Mutations in an antibody Fv directed at a bacterial NADPH-dependent FMN reductase

The target was a bacterial NADPH-dependent FMN reductase.

Target sequence: MDIISLCGSLRRHSLNRMLLELAGECLPPQATMQVCDWRALPPLDADLLATGMPESVHQLRERIRRADAIVLATPEYNFSIPGMFKNALDWISRGDDQPFRHKPVALVSASPGPLGGARVQYELRKVLQCMEADVLARPEVFVGQAAQKFDSQGLCTDAATRSFVTAQMQALGRLVAQHRRLHDSAQIPGLHD

Starting Fv, numbered sequentially along each chain: VH: QVQLVQSGAEVKKPGASVKVSCKASGYTFNPLYIEWVRQAPRQGLEWMGEIWVRFDDTRLNQKFKDRVTMTRDTSTSTVYMELSSLRSEDTAVYYCARHNLPFKDSYWGQGTLVTVSS VL: DIVMTQTPLSLSVTPGQPASISCRSSQSALIDPENEELYWYLHKPGQPPQLLIYEVSKRLSGVPDRFSGSGSGTDFTLKISRVEAEDVGVYYCMQDDGLPETFGGGTKVEIK

A model of the two together, with the target as the first chain:
């Protein structure tokens, strides 16, 4: 199972990148995760798009299209999606296809405060619904007071957080397996949609 | 106590390759990132790239992208930087580093002198 | 690439006197202006580089409070309120707002 992840924080040493590290530790067997960098994406501009899709946007869209599932980890900026991360999602949605369409997606968020990014995740679910993604409904992972749940080596020390992330990665794996079975069934001659 | 221990000094001819190791100890091998920085004689510091160790995911300085490879071996807690098609201007001390800035920690390898001469 | 320009190129300082190093970037951090990724390093010959300051003004553990960082946008400053003998070396600013990470040209600090 080929998973890619996007992090809404561009800071390399952020709580949400530590949360992605934990997600990688908790992957089901034979699953791999690669983190995709969206930093090179320019601000969305209709004049720029009219001259052709930037190569950086095209490459990110292709990588998403090839992946079996996506993990999105994001901080909450002003109760919402970080502006440049939303811009990256807006770019991904441009074009004749939707790379996120029917794509299994898991959401995680971490914050120093008690809500663990719950507000940003519901904003992100609305955006992903527009992009026709298959966002995992449960379990939800909101890591509040996150600075206390990782040690000085960046390892998760909170058993409950580890348990929820493990359950979520397993649920994502089941969703991917379900998508594969539906695809294999569609290859049977005479079977209707 | 986190330690990063690098491989020893190397002398290479132009056109050869060098592979520098950086071994972590103190139970920190799966930190987020290990980065590589070099300093040529009488020059400043230069960032070469980084690897997110768990995911084997690299981000390389475009100046070196065709000549530099970063890998890791989780069984030995070691990261590698390989630089190919060596030139005399690649003579430098090469450092690996790990930072955990939310906890105000930064760790450096001792440096590896690579000399490229004919 | 983002160019980091340091001034002065060298300082010769009487022990106990202040020192000030300027760093100017070719473009500002537009991604997160409240978390500018500007760093200060000290490199002594024969030793690994030492990270002193991260995110403009935050000192790492063990860095004396005589070191202070400040600035925003494109202009940043490292100040040493009272230079000690152990402060001798080459100081570099570095940015991590854009890829690749880039260092300034360095400022050599010497004792008179």
């Amino acid at each position: 199972m080929d998973i890619i992840s996007l992090c809404g924080s561009l800071r390399r040493h952020s709580l949400n990148r530590m949360l992605l590290e934990l997600a990688g530790e908790c992957l089901p067997p034979q699953a791999t995760m690669q983190v995709c960098d969206w930093r090179a994406l320019p601000p969305l501009d209709a004049d720029l798009l009219a001259t052709g899709m930037p190569e950086s946007v095209h490459q990110l869209r292709e990588r998403i299209r090839r992946a079996d599932a996506i993990v999105l980890a994001t901080p909450e900026y002003n109760f919402s999606i970080p502006g440049m991360f939303k811009n990256a999602l807006d770019w991904i949605s441009r074009g004749d296809d939707q790379p996120f369409r029917h794509k299994p997606v898991a959401l995680v968020s971490a914050s120093p405060g008690p809500l663990g990014g719950a507000r940003v995740q519901y904003e992100l679910r609305k955006v992903l619904q527009c992009m026709e993604a298959d966002v995992l409904a449960r379990p939800e992972v909101f890591v509040g007071q996150a600075a206390q749940k990782f040690d000085s080596q960046g390892l998760c020390t909170d058993a409950a957080t580890r348990s929820f992330v493990t359950a979520q990665m397993q649920a994502l794996g089941r969703l991917v397996a379900q998508h594969r079975r539906l695809h294999d069934s569609a290859q049977i001659p005479g079977l209707h949609d | 106590q986190v330690q990063l221990v690098q491989s020893g000094a190397e002398v290479k001819k132009p056109g050869a390759s060098v592979k520098v190791s950086c071994k972590a100890s103190g139970y920190t091998f799966n930190p987020l990132y290990i980065e590589w920085v070099r300093q040529a004689p009488r020059q400043g510091l230069e960032w070469m790239g980084e690897i997110w160790v768990r995911f084997d995911d690299t981000r390389l300085n475009q100046k070196f992208k065709d000549r530099v490879t970063m890998t890791r071996d989780t069984s030995t807690s070691t990261v590698y930087m390989e630089l190919s098609s060596l030139r005399s201007e690649d003579t430098a001390v090469y450092y690996c580093a790990r930072h955990n800035l939310p906890f105000k920690d930064s760790y450096w390898g001792q440096g590896t002198l690579v000399t490229v001469s004919s | 690439d983002i160019v980091m320009t340091q001034t002065p190129l060298s300082l010769s300082v009487t022990p106990g006197q202040p020192a000030s190093i300027s760093c100017r970037s070719s473009q500002s951090a537009l991604i997160d202006p409240e978390n500018e990724e500007l760093y200060w390093y000290l490199h002594k010959p024969g030793q690994p580089p030492q990270l002193l300051i991260y995110e403009v003004s935050k000192r790492l553990s063990g860095v004396p409070d005589r070191f202070s960082g400040s600035g925003s946008g494109t202009d940043f400053t490292l100040k040493i309120s009272r230079v000690e003998a152990e402060d001798v070396g080459v100081y570099y600013c570095m940015q991590d707002d854009g890829l690749p990470e880039t260092f300034g040209g360095g400022t050599k600090v010497e004792i008179k």

All structures, and the direction in which each change moved binding, were computational predictions that no measurement confirmed.

1. The double mutation heavy R54->G / light E101->L made predicted binding much weaker than in the starting design, which remained the parent. Heavy R54 had lain against target E21, G24 and E25, forming both a salt bridge and a backbone hydrogen bond with E21. Light E101 had formed a salt bridge with target R12. The variant could not be placed reliably on the target, so its contacts were unknown. The loss of two charge pairs was a likely cause, although their shares could not be separated.

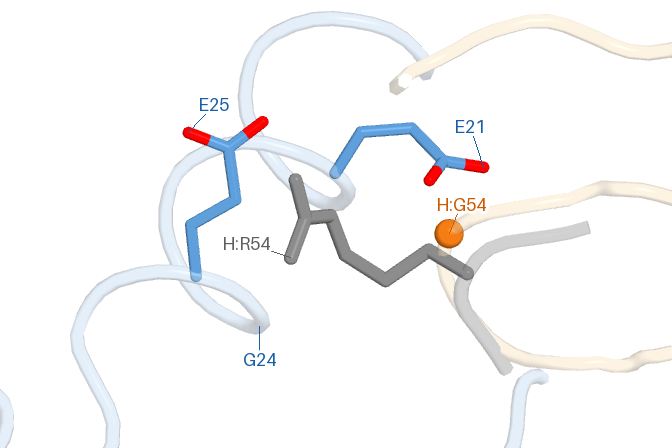
Heavy R54->G beside target E21, G24 and E25, with the old side chain in gray, the new residue in orange and target residues in blue. Each close-up shows one of several predicted models, with close polar atoms joined by dashes; the description keeps to bonds found in a majority of the models.

2. With heavy E50->Q, the Fv was predicted to bind more weakly, and the mutation was dropped. This CDR-H2 glutamate had rested against target R12 and formed a salt bridge with it, whereas glutamine only grazed the arginine. Heavy Y33 also shifted its packing from target R12 to R17. Because glutamine is close to glutamate in size, the result suggested that the negative charge was what mattered.

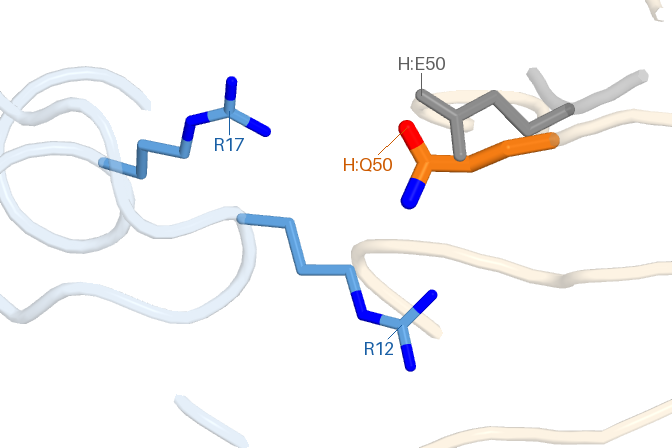
Heavy E50->Q with target R12 and R17.

3. Heavy P102->Y, in CDR-H3, gave stronger predicted binding, and this variant became the parent. Proline had touched target H13 and M18. Tyrosine kept the contact with M18 and reached target L15 and A147, while the neighboring heavy F103 gained a contact with target F150. The larger aromatic ring probably covered this nonpolar patch more fully than proline could.

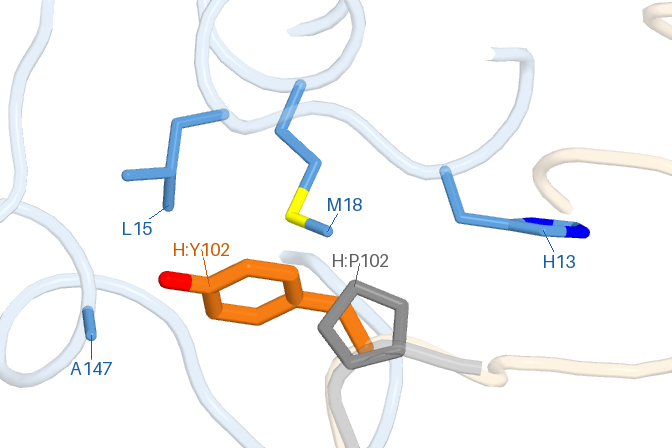
Heavy P102->Y among target H13, L15, M18 and A147.

4. The heavy P31->H variant was predicted to bind more tightly and was carried forward. Proline at this CDR-H1 position had made no lasting contact with the target, and histidine only brushed target E21 and Q153. Such light contacts did not fully explain the gain. A polar ring may have suited these polar neighbors, or removing proline may have relaxed the loop.

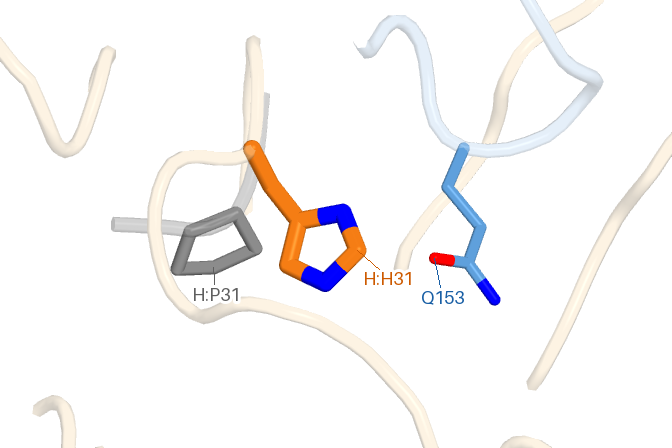
Heavy P31->H near target Q153.

5. Heavy H99->D weakened predicted binding, so the parent was kept. The CDR-H3 histidine had made only glancing contact with target H13, to which the aspartate formed a hydrogen bond through its own backbone. Heavy H31 also gained hydrogen bonds to target E21 and the backbone of target L155. The contacts did not account for the loss, and added hydrogen bonds were a poor guide here.

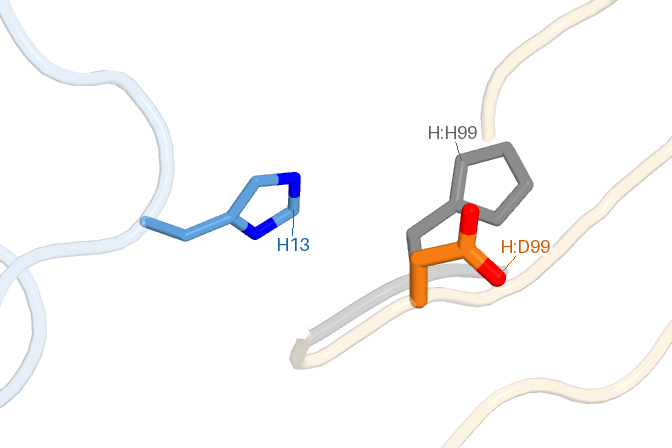
Heavy H99->D next to target H13.

6. For heavy L32->W / heavy R98->H / light N35->V, predicted binding was far weaker, and the variant was discarded. In the parent, heavy L32 had rested on target M18, heavy R98 had contacted target Q153 and hydrogen-bonded to its backbone, and light N35 had skimmed target R11. No dependable model of the new complex emerged. Crowding by tryptophan or loss of the arginine's hydrogen bond could have contributed, but no single mutation could be blamed.

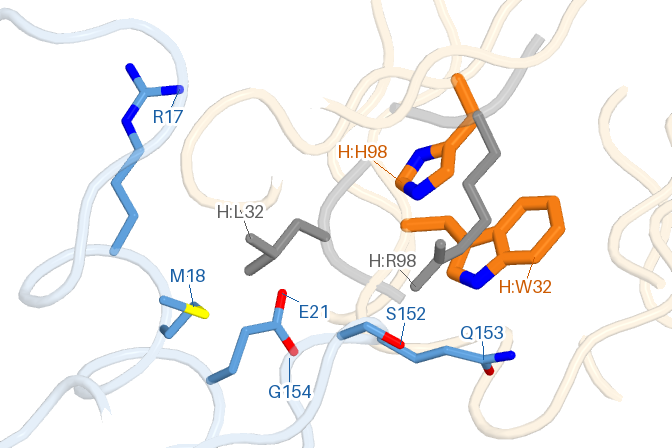
Heavy L32->W / heavy R98->H with target R17, M18, E21, S152, Q153 and G154.

7. The variant carrying heavy L101->P / light E34->F was predicted to bind much more weakly and was set aside. Proline touched target H13 as leucine had, and light position 34 made no persistent target contact with either side chain. The contacts therefore offered no clear explanation. Proline restricts the backbone and removes an amide hydrogen, which might have strained CDR-H3, but it was not tested alone.

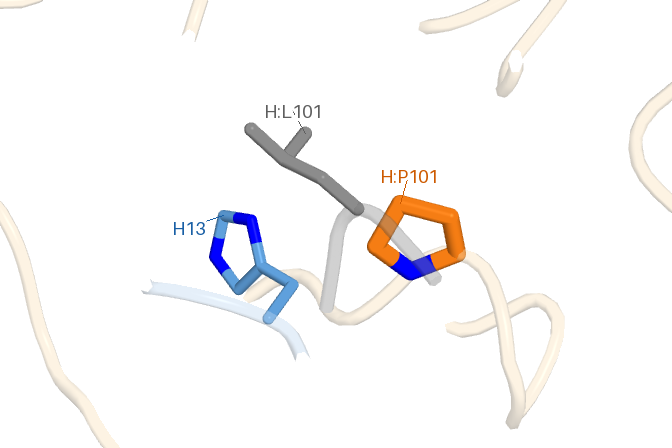
Heavy L101->P beside target H13.

8. Heavy L32->G / heavy K104->G strengthened predicted binding, and both glycines passed into the parent. Heavy position 32 gave up its side-chain contact with target M18, and its backbone formed a hydrogen bond to target E21. Heavy W52 meanwhile moved its packing from target L20 to E21. Heavy position 104 had no steady target contact before or after. The glycines may have let the loops settle more favorably against the target, though neither could be credited separately.

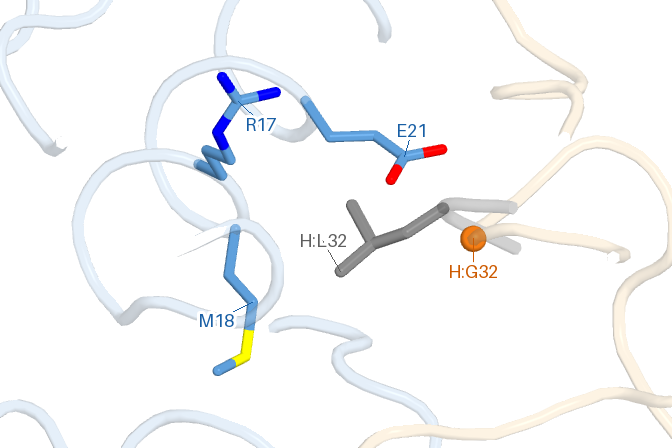
Heavy L32->G with target R17, M18 and E21.

9. The combination heavy H99->D / light E34->F / light N35->T was predicted to bind more tightly and became the parent. In CDR-L1, phenylalanine met the ring of target Y77, where glutamate had found no stable partner. Threonine preserved the asparagine's contact with target R11, which light D32 now also touched. Heavy D99, like the histidine before it, barely reached target H13. The aromatic pairing was a plausible source of the gain, but it was not isolated. Heavy H99->D and light E34->F had each appeared in a rejected variant, so their effects may have depended on the surrounding sequence.

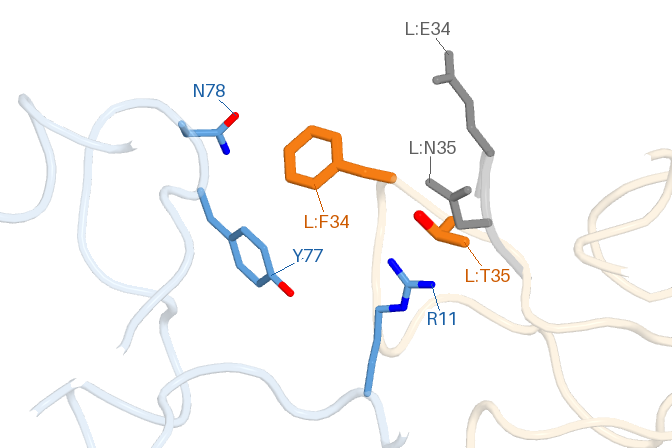
Light N35->T / light E34->F near target R11, Y77 and N78.

10. Predicted binding became much weaker with heavy W52->V, and the tryptophan was retained. Its indole, in CDR-H2, had spanned target R17, E21 and V35 and hydrogen-bonded to E21. Valine kept only a marginal contact with E21, and heavy H31 and N100 lost interactions with target Q153. The site appeared to need a broad ring and perhaps its hydrogen-bond donor, neither of which valine could supply.

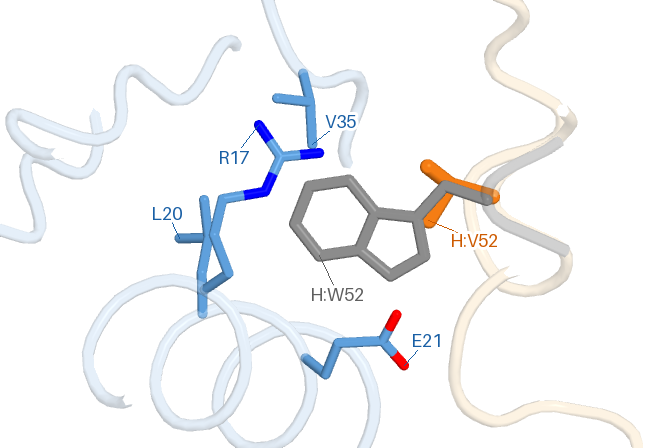
Heavy W52->V with target R17, L20, E21 and V35.

11. Heavy Y27->W / heavy F55->V / heavy F103->M produced far weaker predicted binding, leaving the parent unchanged. Tryptophan scarcely touched target Q153, on which tyrosine had rested. Valine held on to target M33 and V35 but lost E21 and G24. Methionine retained target D151 and S152 but lost M18, A147 and F150. All three positions thus covered less of the target, and any of them might have contributed.

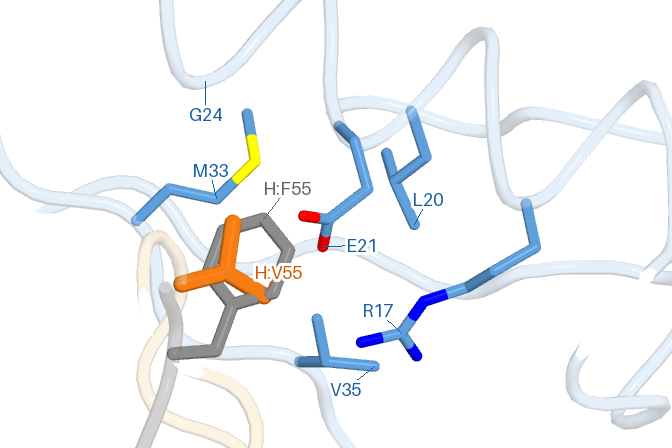
Heavy F55->V with target R17, L20, E21, G24, M33 and V35.

12. Heavy Y33->F left predicted binding essentially unchanged, and the parent kept its tyrosine. That CDR-H1 residue had hydrogen-bonded to target R17 and the backbone of target R12. Phenylalanine, lacking the hydroxyl, made only faint contacts with target R12, H13 and R17. The bonds apparently brought little net benefit, perhaps because water could satisfy the same groups.

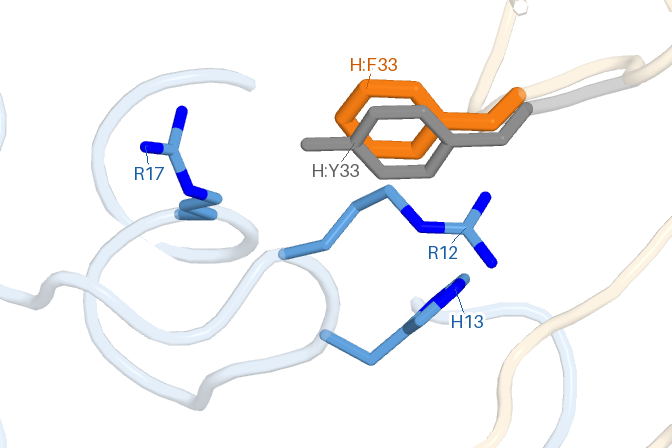
Heavy Y33->F beside target R12, H13 and R17.

13. After heavy F103->N, the Fv was predicted to bind more weakly, and the mutation was not kept. Phenylalanine had lain against target M18, A147, F150, D151 and S152, whereas asparagine merely grazed target H13. New polar contacts elsewhere, including a salt bridge from heavy D99 to target R12, did not make up the difference. A small amide was probably a poor match for the nonpolar part of this patch.

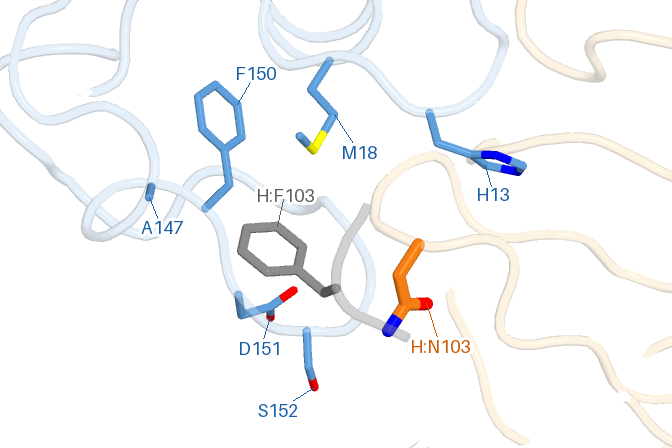
Heavy F103->N with target H13, M18, A147, F150, D151 and S152.

14. Heavy F55->L made predicted binding much weaker, and the parent stood. Like valine in variant 11, leucine kept the contacts with target M33 and V35 but lost those with E21 and G24. Heavy T28 and H31 also lost target contacts. Hydrophobic character alone seemed insufficient, and the flat ring was probably needed to bridge the target's strand and helix.

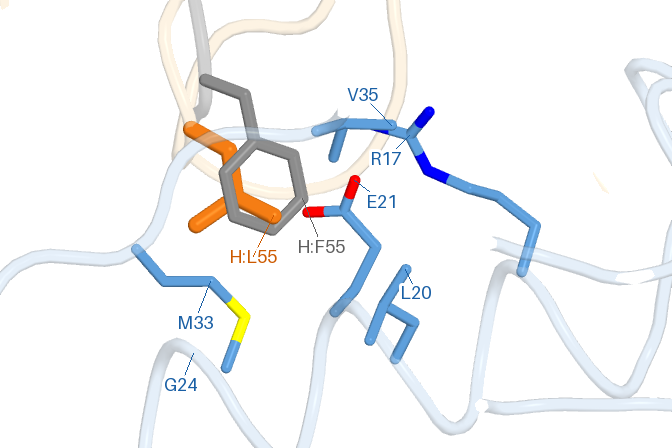
Heavy F55->L among target R17, L20, E21, G24, M33 and V35.

Variant 9 was the best design overall and was predicted to bind far more tightly than the starting Fv, with a confidently modelled interface. It carried heavy P31->H / L32->G / H99->D / P102->Y / K104->G and light E34->F / N35->T.

Final Fv: VH: QVQLVQSGAEVKKPGASVKVSCKASGYTFNHGYIEWVRQAPRQGLEWMGEIWVRFDDTRLNQKFKDRVTMTRDTSTSTVYMELSSLRSEDTAVYYCARDNLYFGDSYWGQGTLVTVSS VL: DIVMTQTPLSLSVTPGQPASISCRSSQSALIDPFTEELYWYLHKPGQPPQLLIYEVSKRLSGVPDRFSGSGSGTDFTLKISRVEAEDVGVYYCMQDDGLPETFGGGTKVEIK

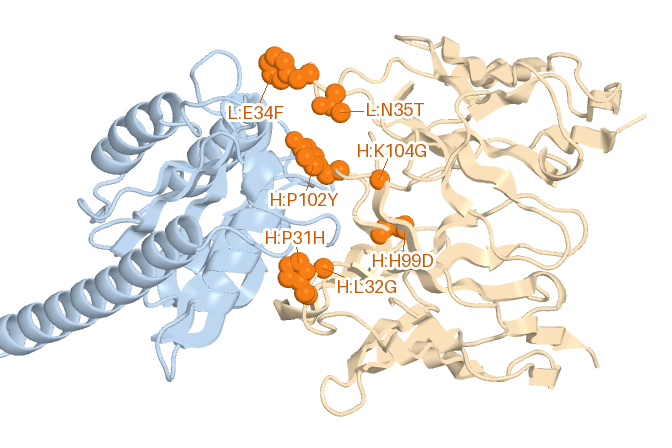
The whole final complex, with the target in pale blue, the Fv in pale orange and side chains that differ from the start as orange spheres.

Against this target, the predictions favored aromatic side chains at two sites. Heavy W52 and F55 covered the helix and strand around target E21 and V35, while heavy Y102 and F103 covered the patch formed by target L15, M18, A147 and F150. They also favored complementary charges, most directly at heavy E50. In the final model, heavy E35 and E50 and light D96 and E101 paired with target R12, light D32, E37 and E55 with target R11, and heavy R54 with target E21.

Histidine was preferred to proline at heavy 31, and the hydroxyl of heavy Y33 appeared dispensable. Glycines at heavy 32 and 104, aspartate at heavy 99, and light F34 and T35 were favored only in combinations. The predictions argued against replacing the rings at heavy 52, 55 or 103 with smaller side chains, even hydrophobic ones, and against neutralizing heavy E50. Less certainly, they disfavored removing the charges at heavy 54 and light 101, or placing proline at heavy 101.